Side-chain swaps in a nanobody against Cas2

The target is the CRISPR-associated endoribonuclease Cas2 from Pseudomonadota.

Target sequence: MPLYVISYDLRAPNKDYQPLWDEMDRLGGHKPLQSVYFLNVNTAKAATLREHLAKFIDDNDQLIVVPFDDRPAHQKANSGTNDWINSNL

Starting nanobody, numbered sequentially along the chain: QVQLQESGGGLVQAGGSLRLSCAASGNTSSIEAVGWYRQAPGKERELVASIFGDGTTYYADSVKGRFTISRDNAKNTVYLQMNSLKPEDTAVYYCAASELYSPRLDKLAERDVAYWGQGTQVTVSS

A model of the two together, with the target as the first chain:
Amino acid sequence: MPLYVISYDLRAPNKDYQPLWDEMDRLGGHKPLQSVYFLNVNTAKAATLREHLAKFIDDNDQLIVVPFDDRPAHQKANSGTNDWINSNL
Amino acid sequence: QVQLQESGGGLVQAGGSLRLSCAASGNTSSIEAVGWYRQAPGKERELVASIFGDGTTYYADSVKGRFTISRDNAKNTVYLQMNSLKPEDTAVYYCAASELYSPRLDKLAERDVAYWGQGTQVTVSS
Repeated sequence: MPLYVISYDLRAPNKDYQPLWDEMDRLGGHKPLQSVYFLNVNTAKAATLREHLAKFIDDNDQLIVVPFDDRPAHQKANSGTNDWINSNL
Repeated sequence: QVQLQESGGGLVQAGGSLRLSCAASGNTSSIEAVGWYRQAPGKERELVASIFGDGTTYYADSVKGRFTISRDNAKNTVYLQMNSLKPEDTAVYYCAASELYSPRLDKLAERDVAYWGQGTQVTVSS
């Protein structure tokens, strides 16, 4: 089952992005870096997850959805990152 | 695109049984979760049961022990076996499907539903 790294560049100064954070957290996500989430979501293709998350951002926002299946290496990632990886790999 | 077709609804006396079927057609390999919702007149639509791609099932408390959801992958069909029916089970039953799920969730959430069937009426008389 693939894990996903989600990276974004959010550009709408008047938009409340809390619904995006709440949705990624609802899906069991973890935020290892300021503009990055890890997600554990089963889907046939990354595009489906991208389309789902796109509902929570502005038309000018940028979003990339990348599957991974090997343990990510990180430096100074947020607290809980190794625990999340151990629980989801 | 995916199309969902329910069948098996009808009129039944209390204590009876029905089996609902939800046949999927189209790009069925994109389906990751299936569930049954129901809506009685004047009430909000509620999830009755769901099944994830990994086989994990969920049942609403009101139907536990009476209803069983199952899947036949060869026929692209999901079933809801409804036993010991009560008048309170009277509703339109909708098949629902999602193209994603997280193993951190226990049930098919309505916000994740990508496809709905047309609904099938179940009426339980006393």

All structures and binding effects described here are predicted by computation, not measured in a laboratory.

1. Where E99S and D112A are made in CDR3, this binder's predicted affinity falls steeply. In the starting design, the backbone of E99 hydrogen-bonds to target T43, and D112 forms a salt bridge with target R26 while lying near the like-charged E23. The variant cannot be placed reliably on the target. Alanine cannot form that salt bridge, a plausible cost, but the swaps are not tested separately.

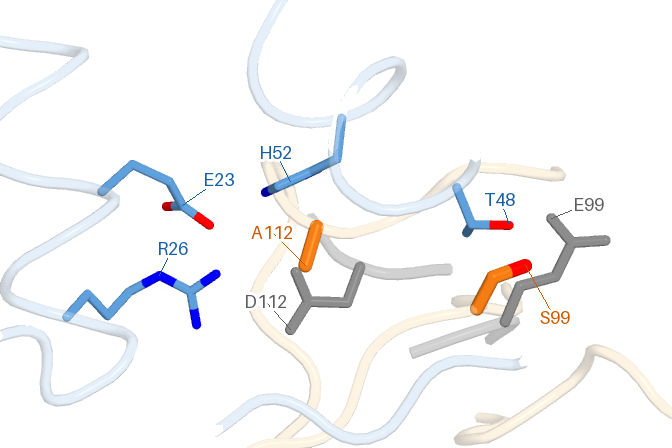
E99S and D112A near target E23, R26, T48 and H52, with old side chains gray, new ones orange and target residues blue. Dashes in these pictures mark polar contacts in a single prediction; the text counts only contacts that most of the models share.

2. The E32S, E99Y and R104L variant's computed affinity for the target decreases sharply. Originally, E32 in CDR1 rests against target N42 and T43 and hydrogen-bonds to the backbone of A44, while R104 in CDR3 touches target G28. No dependable binding geometry emerges after the swaps, so the loss cannot be traced to any one of them.

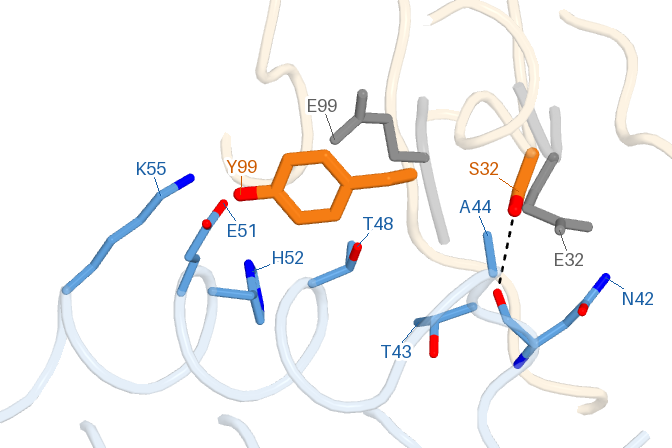
E99Y and E32S near target N42, T43, A44 and T48.

3. Applied to this binder, Y101S, S102D and L105E are predicted to be highly detrimental to binding. In the starting CDR3, Y101 lies against target N42 and pairs backbones with it, S102 hydrogen-bonds to the target backbone at L27 and N40, and L105 leans on target R26. The variant's placement is uncertain. Aspartate may suit those backbone groups poorly, and both other swaps remove hydrophobic surface.

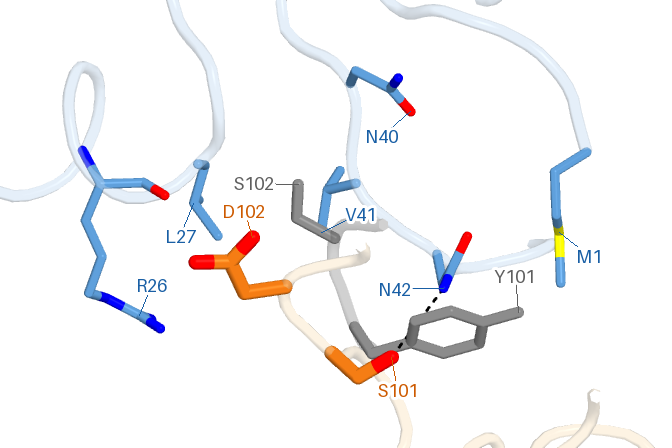
Y101S and S102D near target R26, L27, N40 and N42.

4. Basically, L100F pushes predicted binding upward. Like leucine, the phenylalanine in CDR3 meets target V41 and H52, where a loop adjoins a helix, and binder R104 now also reaches target L27. A broad, flat ring probably covers the valine and histidine more fully than leucine does. This variant becomes the best design so far.

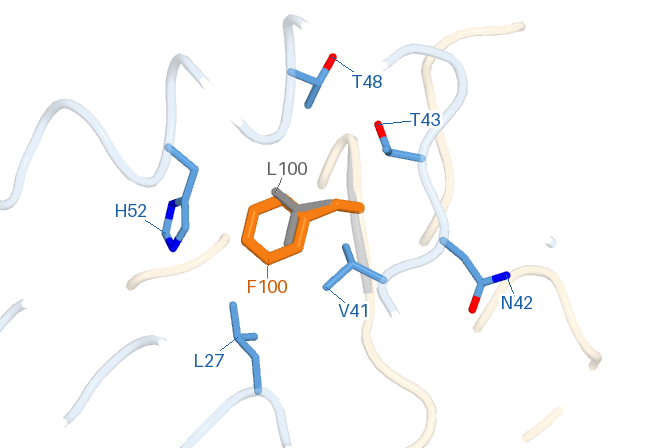
L100F near target V41, T48 and H52.

5. Where E32L and F100I are made, modelled affinity drops far below that of the best design so far. L32 keeps glutamate's contacts with target N42 and T43, but I100 touches target T48 and H52, leaving V41. Binder E99 loses its backbone hydrogen bond to T43, although L105 gains contact with target L27. Isoleucine, branched close to its backbone, may fit the ring's space poorly.

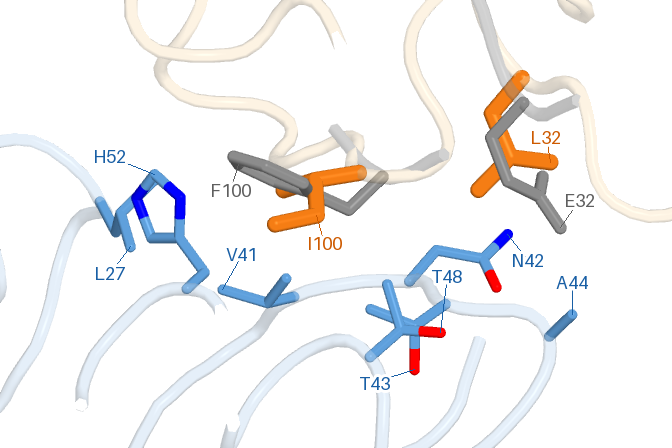
F100I and E32L near target V41, N42, T43, T48 and H52.

6. The S29T, E99K and Y101L variant's predicted affinity decreases. S29 in CDR1 only grazes target A44, and threonine makes no lasting contact. K99 keeps the backbone bond to target T43, touches T48 and removes a like-charge pairing with E51. L101 retains backbone pairing with target N42 but loses the side-chain contact, and binder S102 loses its bond to target N40. These losses may outweigh any relief of charge repulsion.

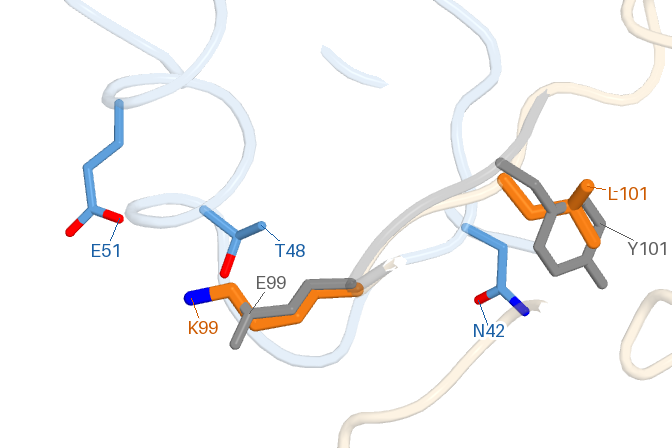
E99K and Y101L near target N42, T48 and E51.

7. Applied alone, E32L is predicted to be neutral for binding and is not kept. Leucine lies against target N42 and T43 as glutamate does, and binder F100 adds contact with T43. The charge at position 32 therefore seems dispensable, which points to F100I as the likely cause of the loss in variant 5.

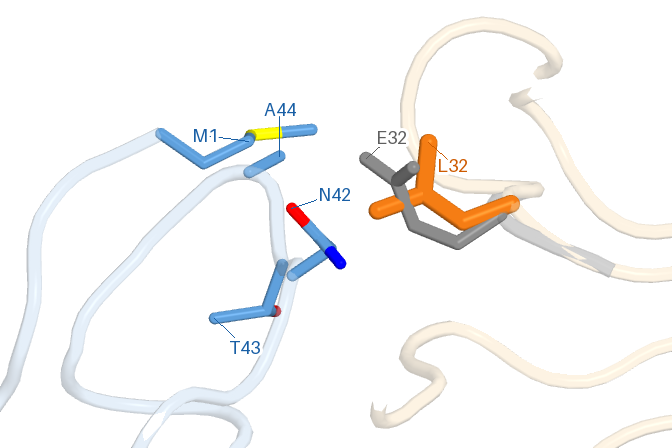
E32L near target N42, T43 and A44.

8. Basically, F100N with R111Y pushes computed binding far downward. The swaps remove the ring lying against target V41 and H52, along with a CDR3 arginine that forms a salt bridge with target E23 and rests on R26 despite their shared charge. The variant finds no convincing position on the target, and either swap could be responsible.

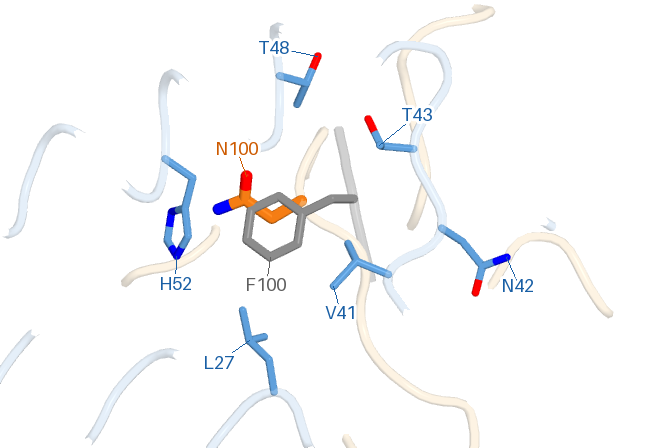
F100N near target V41 and H52, with the variant laid onto the earlier design's pose.

9. Where F100L, Y101S and L105I are made, predicted affinity slips. L100 still meets target V41 and H52, and I105 still meets R26, but S101 keeps only the backbone pairing with N42. Binder R104 leaves target L27, while R111 gains a backbone hydrogen bond to target K55. Reversing the favorable swap of variant 4 probably explains part of the decline.

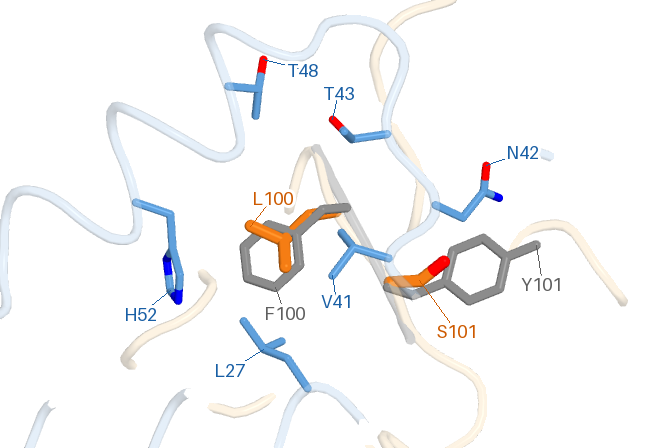
F100L and Y101S near target V41, N42 and H52.

10. The F100T variant's modelled affinity for the target decreases greatly. With the ring gone from target V41 and H52, the binder has no reliable placement. This single swap shows how much depends on position 100, where threonine is presumably too short and polar to cover the patch.

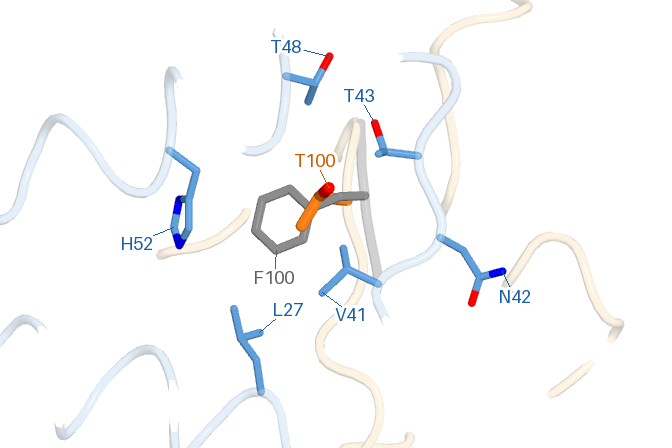
F100T near target V41 and H52, with the variant superimposed on the earlier design's pose.

11. Applied together, S30L, E32L and A109L are predicted to be beneficial for binding. In CDR1, S30 only brushes target A44, whereas L30 lies against K45, and position 32 shifts from target N42 and T43 to T43 and A44. Position 109 in CDR3 remains at the fringe of target R26. Binder E99 trades its backbone bond to T43 for a hydrogen bond to T48, which F100 now touches too. Leucine against the lysine's hydrocarbon stem is a plausible, though not isolated, source of the gain. All three swaps enter the best design so far.

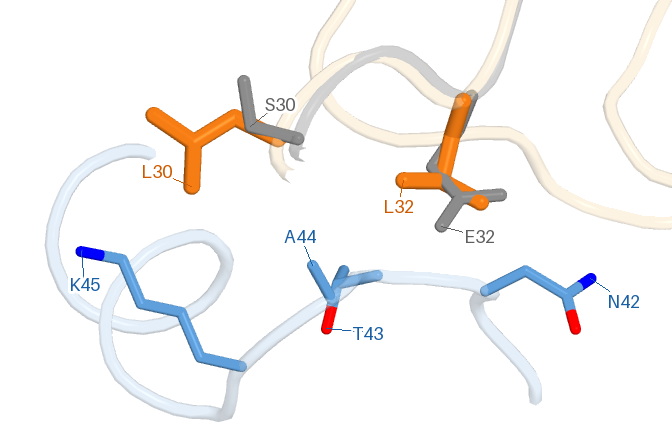
E32L and S30L near target T43, A44 and K45.

12. Basically, F100Y pushes predicted binding nowhere, and phenylalanine stays. Tyrosine keeps target V41 and H52 and adds a hydrogen bond to H52, but gives up T48. Binder E99 regains its backbone bond to target T43, while R104 loses L27. The aromatic ring appears to be what matters, with the hydroxyl bringing no net benefit.

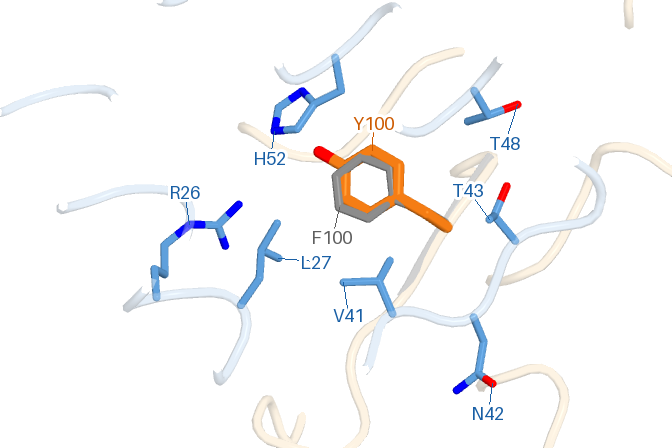
F100Y near target V41, T48 and H52.

13. Where Y101S alone is made, computed affinity declines. Backbone pairing with target N42 survives, but the side-chain contact does not. Binder L32 also leaves target A44, F100 leaves T48, and S102 loses its bond to the L27 backbone, although L105 gains contact with L27. Tyrosine thus seems both to cover N42 and to steady neighboring contacts.

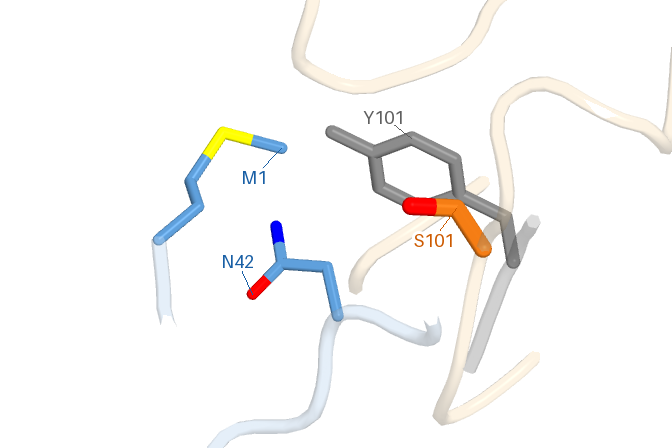
Y101S near target M1 and N42.

14. The F100M and Y101F variant's predicted affinity decreases markedly. Flexible methionine replaces the ring against target V41, T43's neighbor T48 and H52, and the ring beside target N42 loses its hydroxyl. Both swaps look conservative, yet the modelled complex becomes unreliable, and their separate effects are unknown.

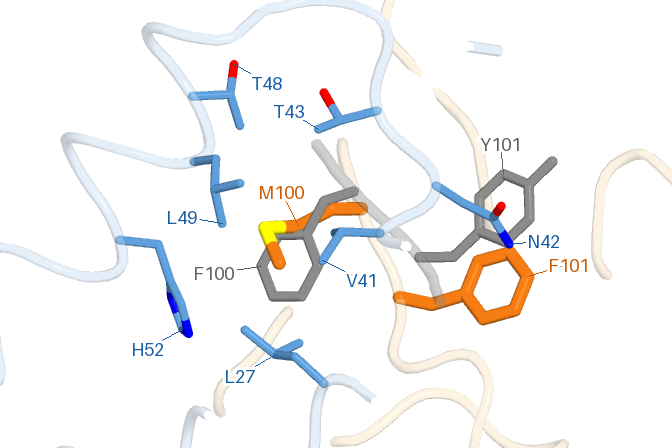
F100M and Y101F near target V41, N42, T48 and H52.

15. Applied to this binder, R104A and L109Y are predicted to be beneficial for binding. A104 keeps arginine's contact with target L27 but not G28, and binder L105 now reaches L27 as well. Y109, like leucine, only skims target R26. The contacts do not clearly explain the gain, though removing a positive charge near R26 may help. Both swaps join the best design so far.

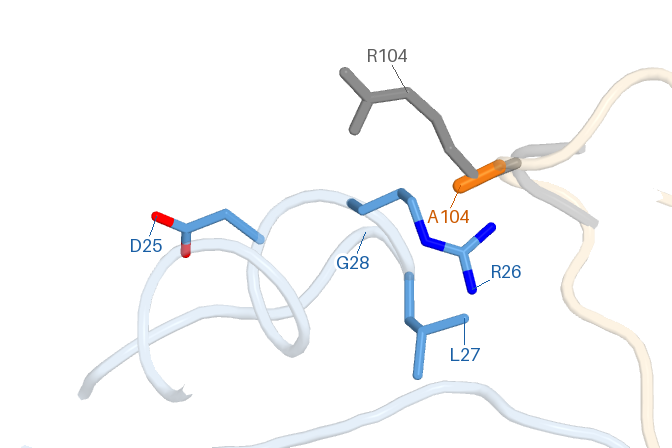
R104A near target R26, L27 and G28.

16. Basically, F100N alone pushes modelled binding steeply downward. F100 here spans target V41, T43, T48 and H52, and with asparagine no trustworthy complex emerges. A small polar amide probably cannot replace that surface, so this swap could suffice to explain variant 8.

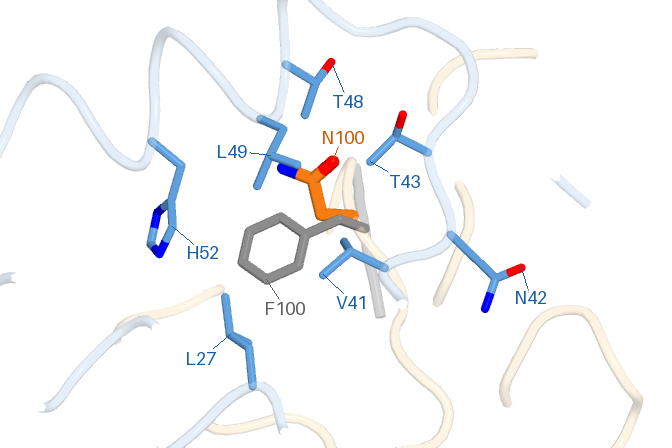
F100N near target V41, T43, T48 and H52, with the variant overlaid on the earlier design's pose.

17. Where S102R and P103S are made, predicted affinity plunges. R102 still touches target L27 but exchanges serine's bonds to the L27 and N40 backbones for a bond to the R26 backbone. S103 replaces proline's packing against target N40 with hydrogen bonds to N40 and N42. Binder A104 and L105 lose L27, L105 also loses R26, and E99 lies near the like-charged target E51. Arginine's bulk or the loss of proline's rigidity may unsettle the loop, at a cost the new bonds do not repay.

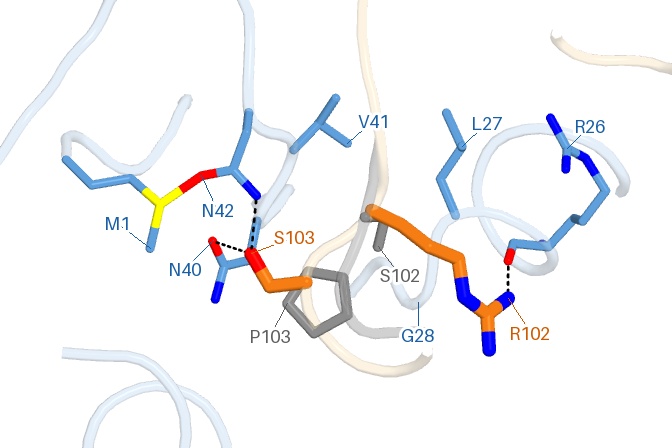
S102R and P103S near target R26, L27, N40 and N42.

The best design overall is variant 15, which carries S30L, E32L, L100F, R104A and A109Y relative to the start. It is predicted to bind far better than the starting nanobody, with a confidently modelled interface.

Final sequence: QVQLQESGGGLVQAGGSLRLSCAASGNTSLILAVGWYRQAPGKERELVASIFGDGTTYYADSVKGRFTISRDNAKNTVYLQMNSLKPEDTAVYYCAASEFYSPALDKLYERDVAYWGQGTQVTVSS

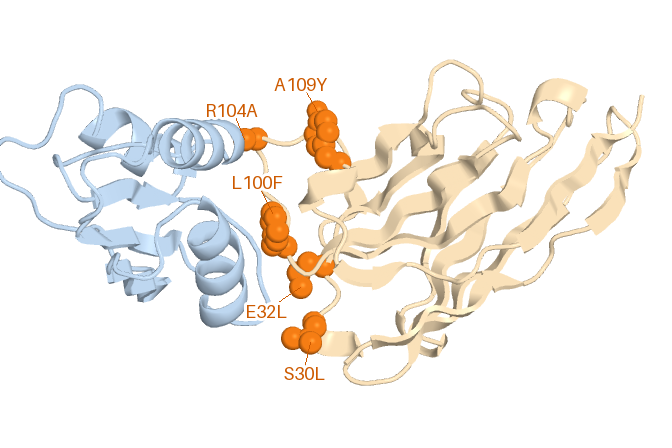
The final complex, with the target pale blue, the binder pale orange and side chains that differ from the start as orange spheres.

Against this target, the predictions favor an interface carried mainly by CDR3. Binder position 100 calls for phenylalanine or tyrosine against target V41 and H52, and position 101 for tyrosine against N42. Beside them, the best design retains the small hydrogen-bonding S102 and the rigid P103, places nonpolar A104 and L105 against target L27, and keeps R111 and D112 at target R26. In CDR1, leucines at 30 and 32 suit the target loop from N42 to K45, although their benefit appears only in a combined variant.

The predictions disfavor threonine, asparagine and probably isoleucine at 100, as well as serine at 101. Charged residues at 102 and replacements of E99 appear only in combinations that lose predicted affinity, so they warrant caution. Added hydrogen bonds bring no computed gain in variants that also give up close packing.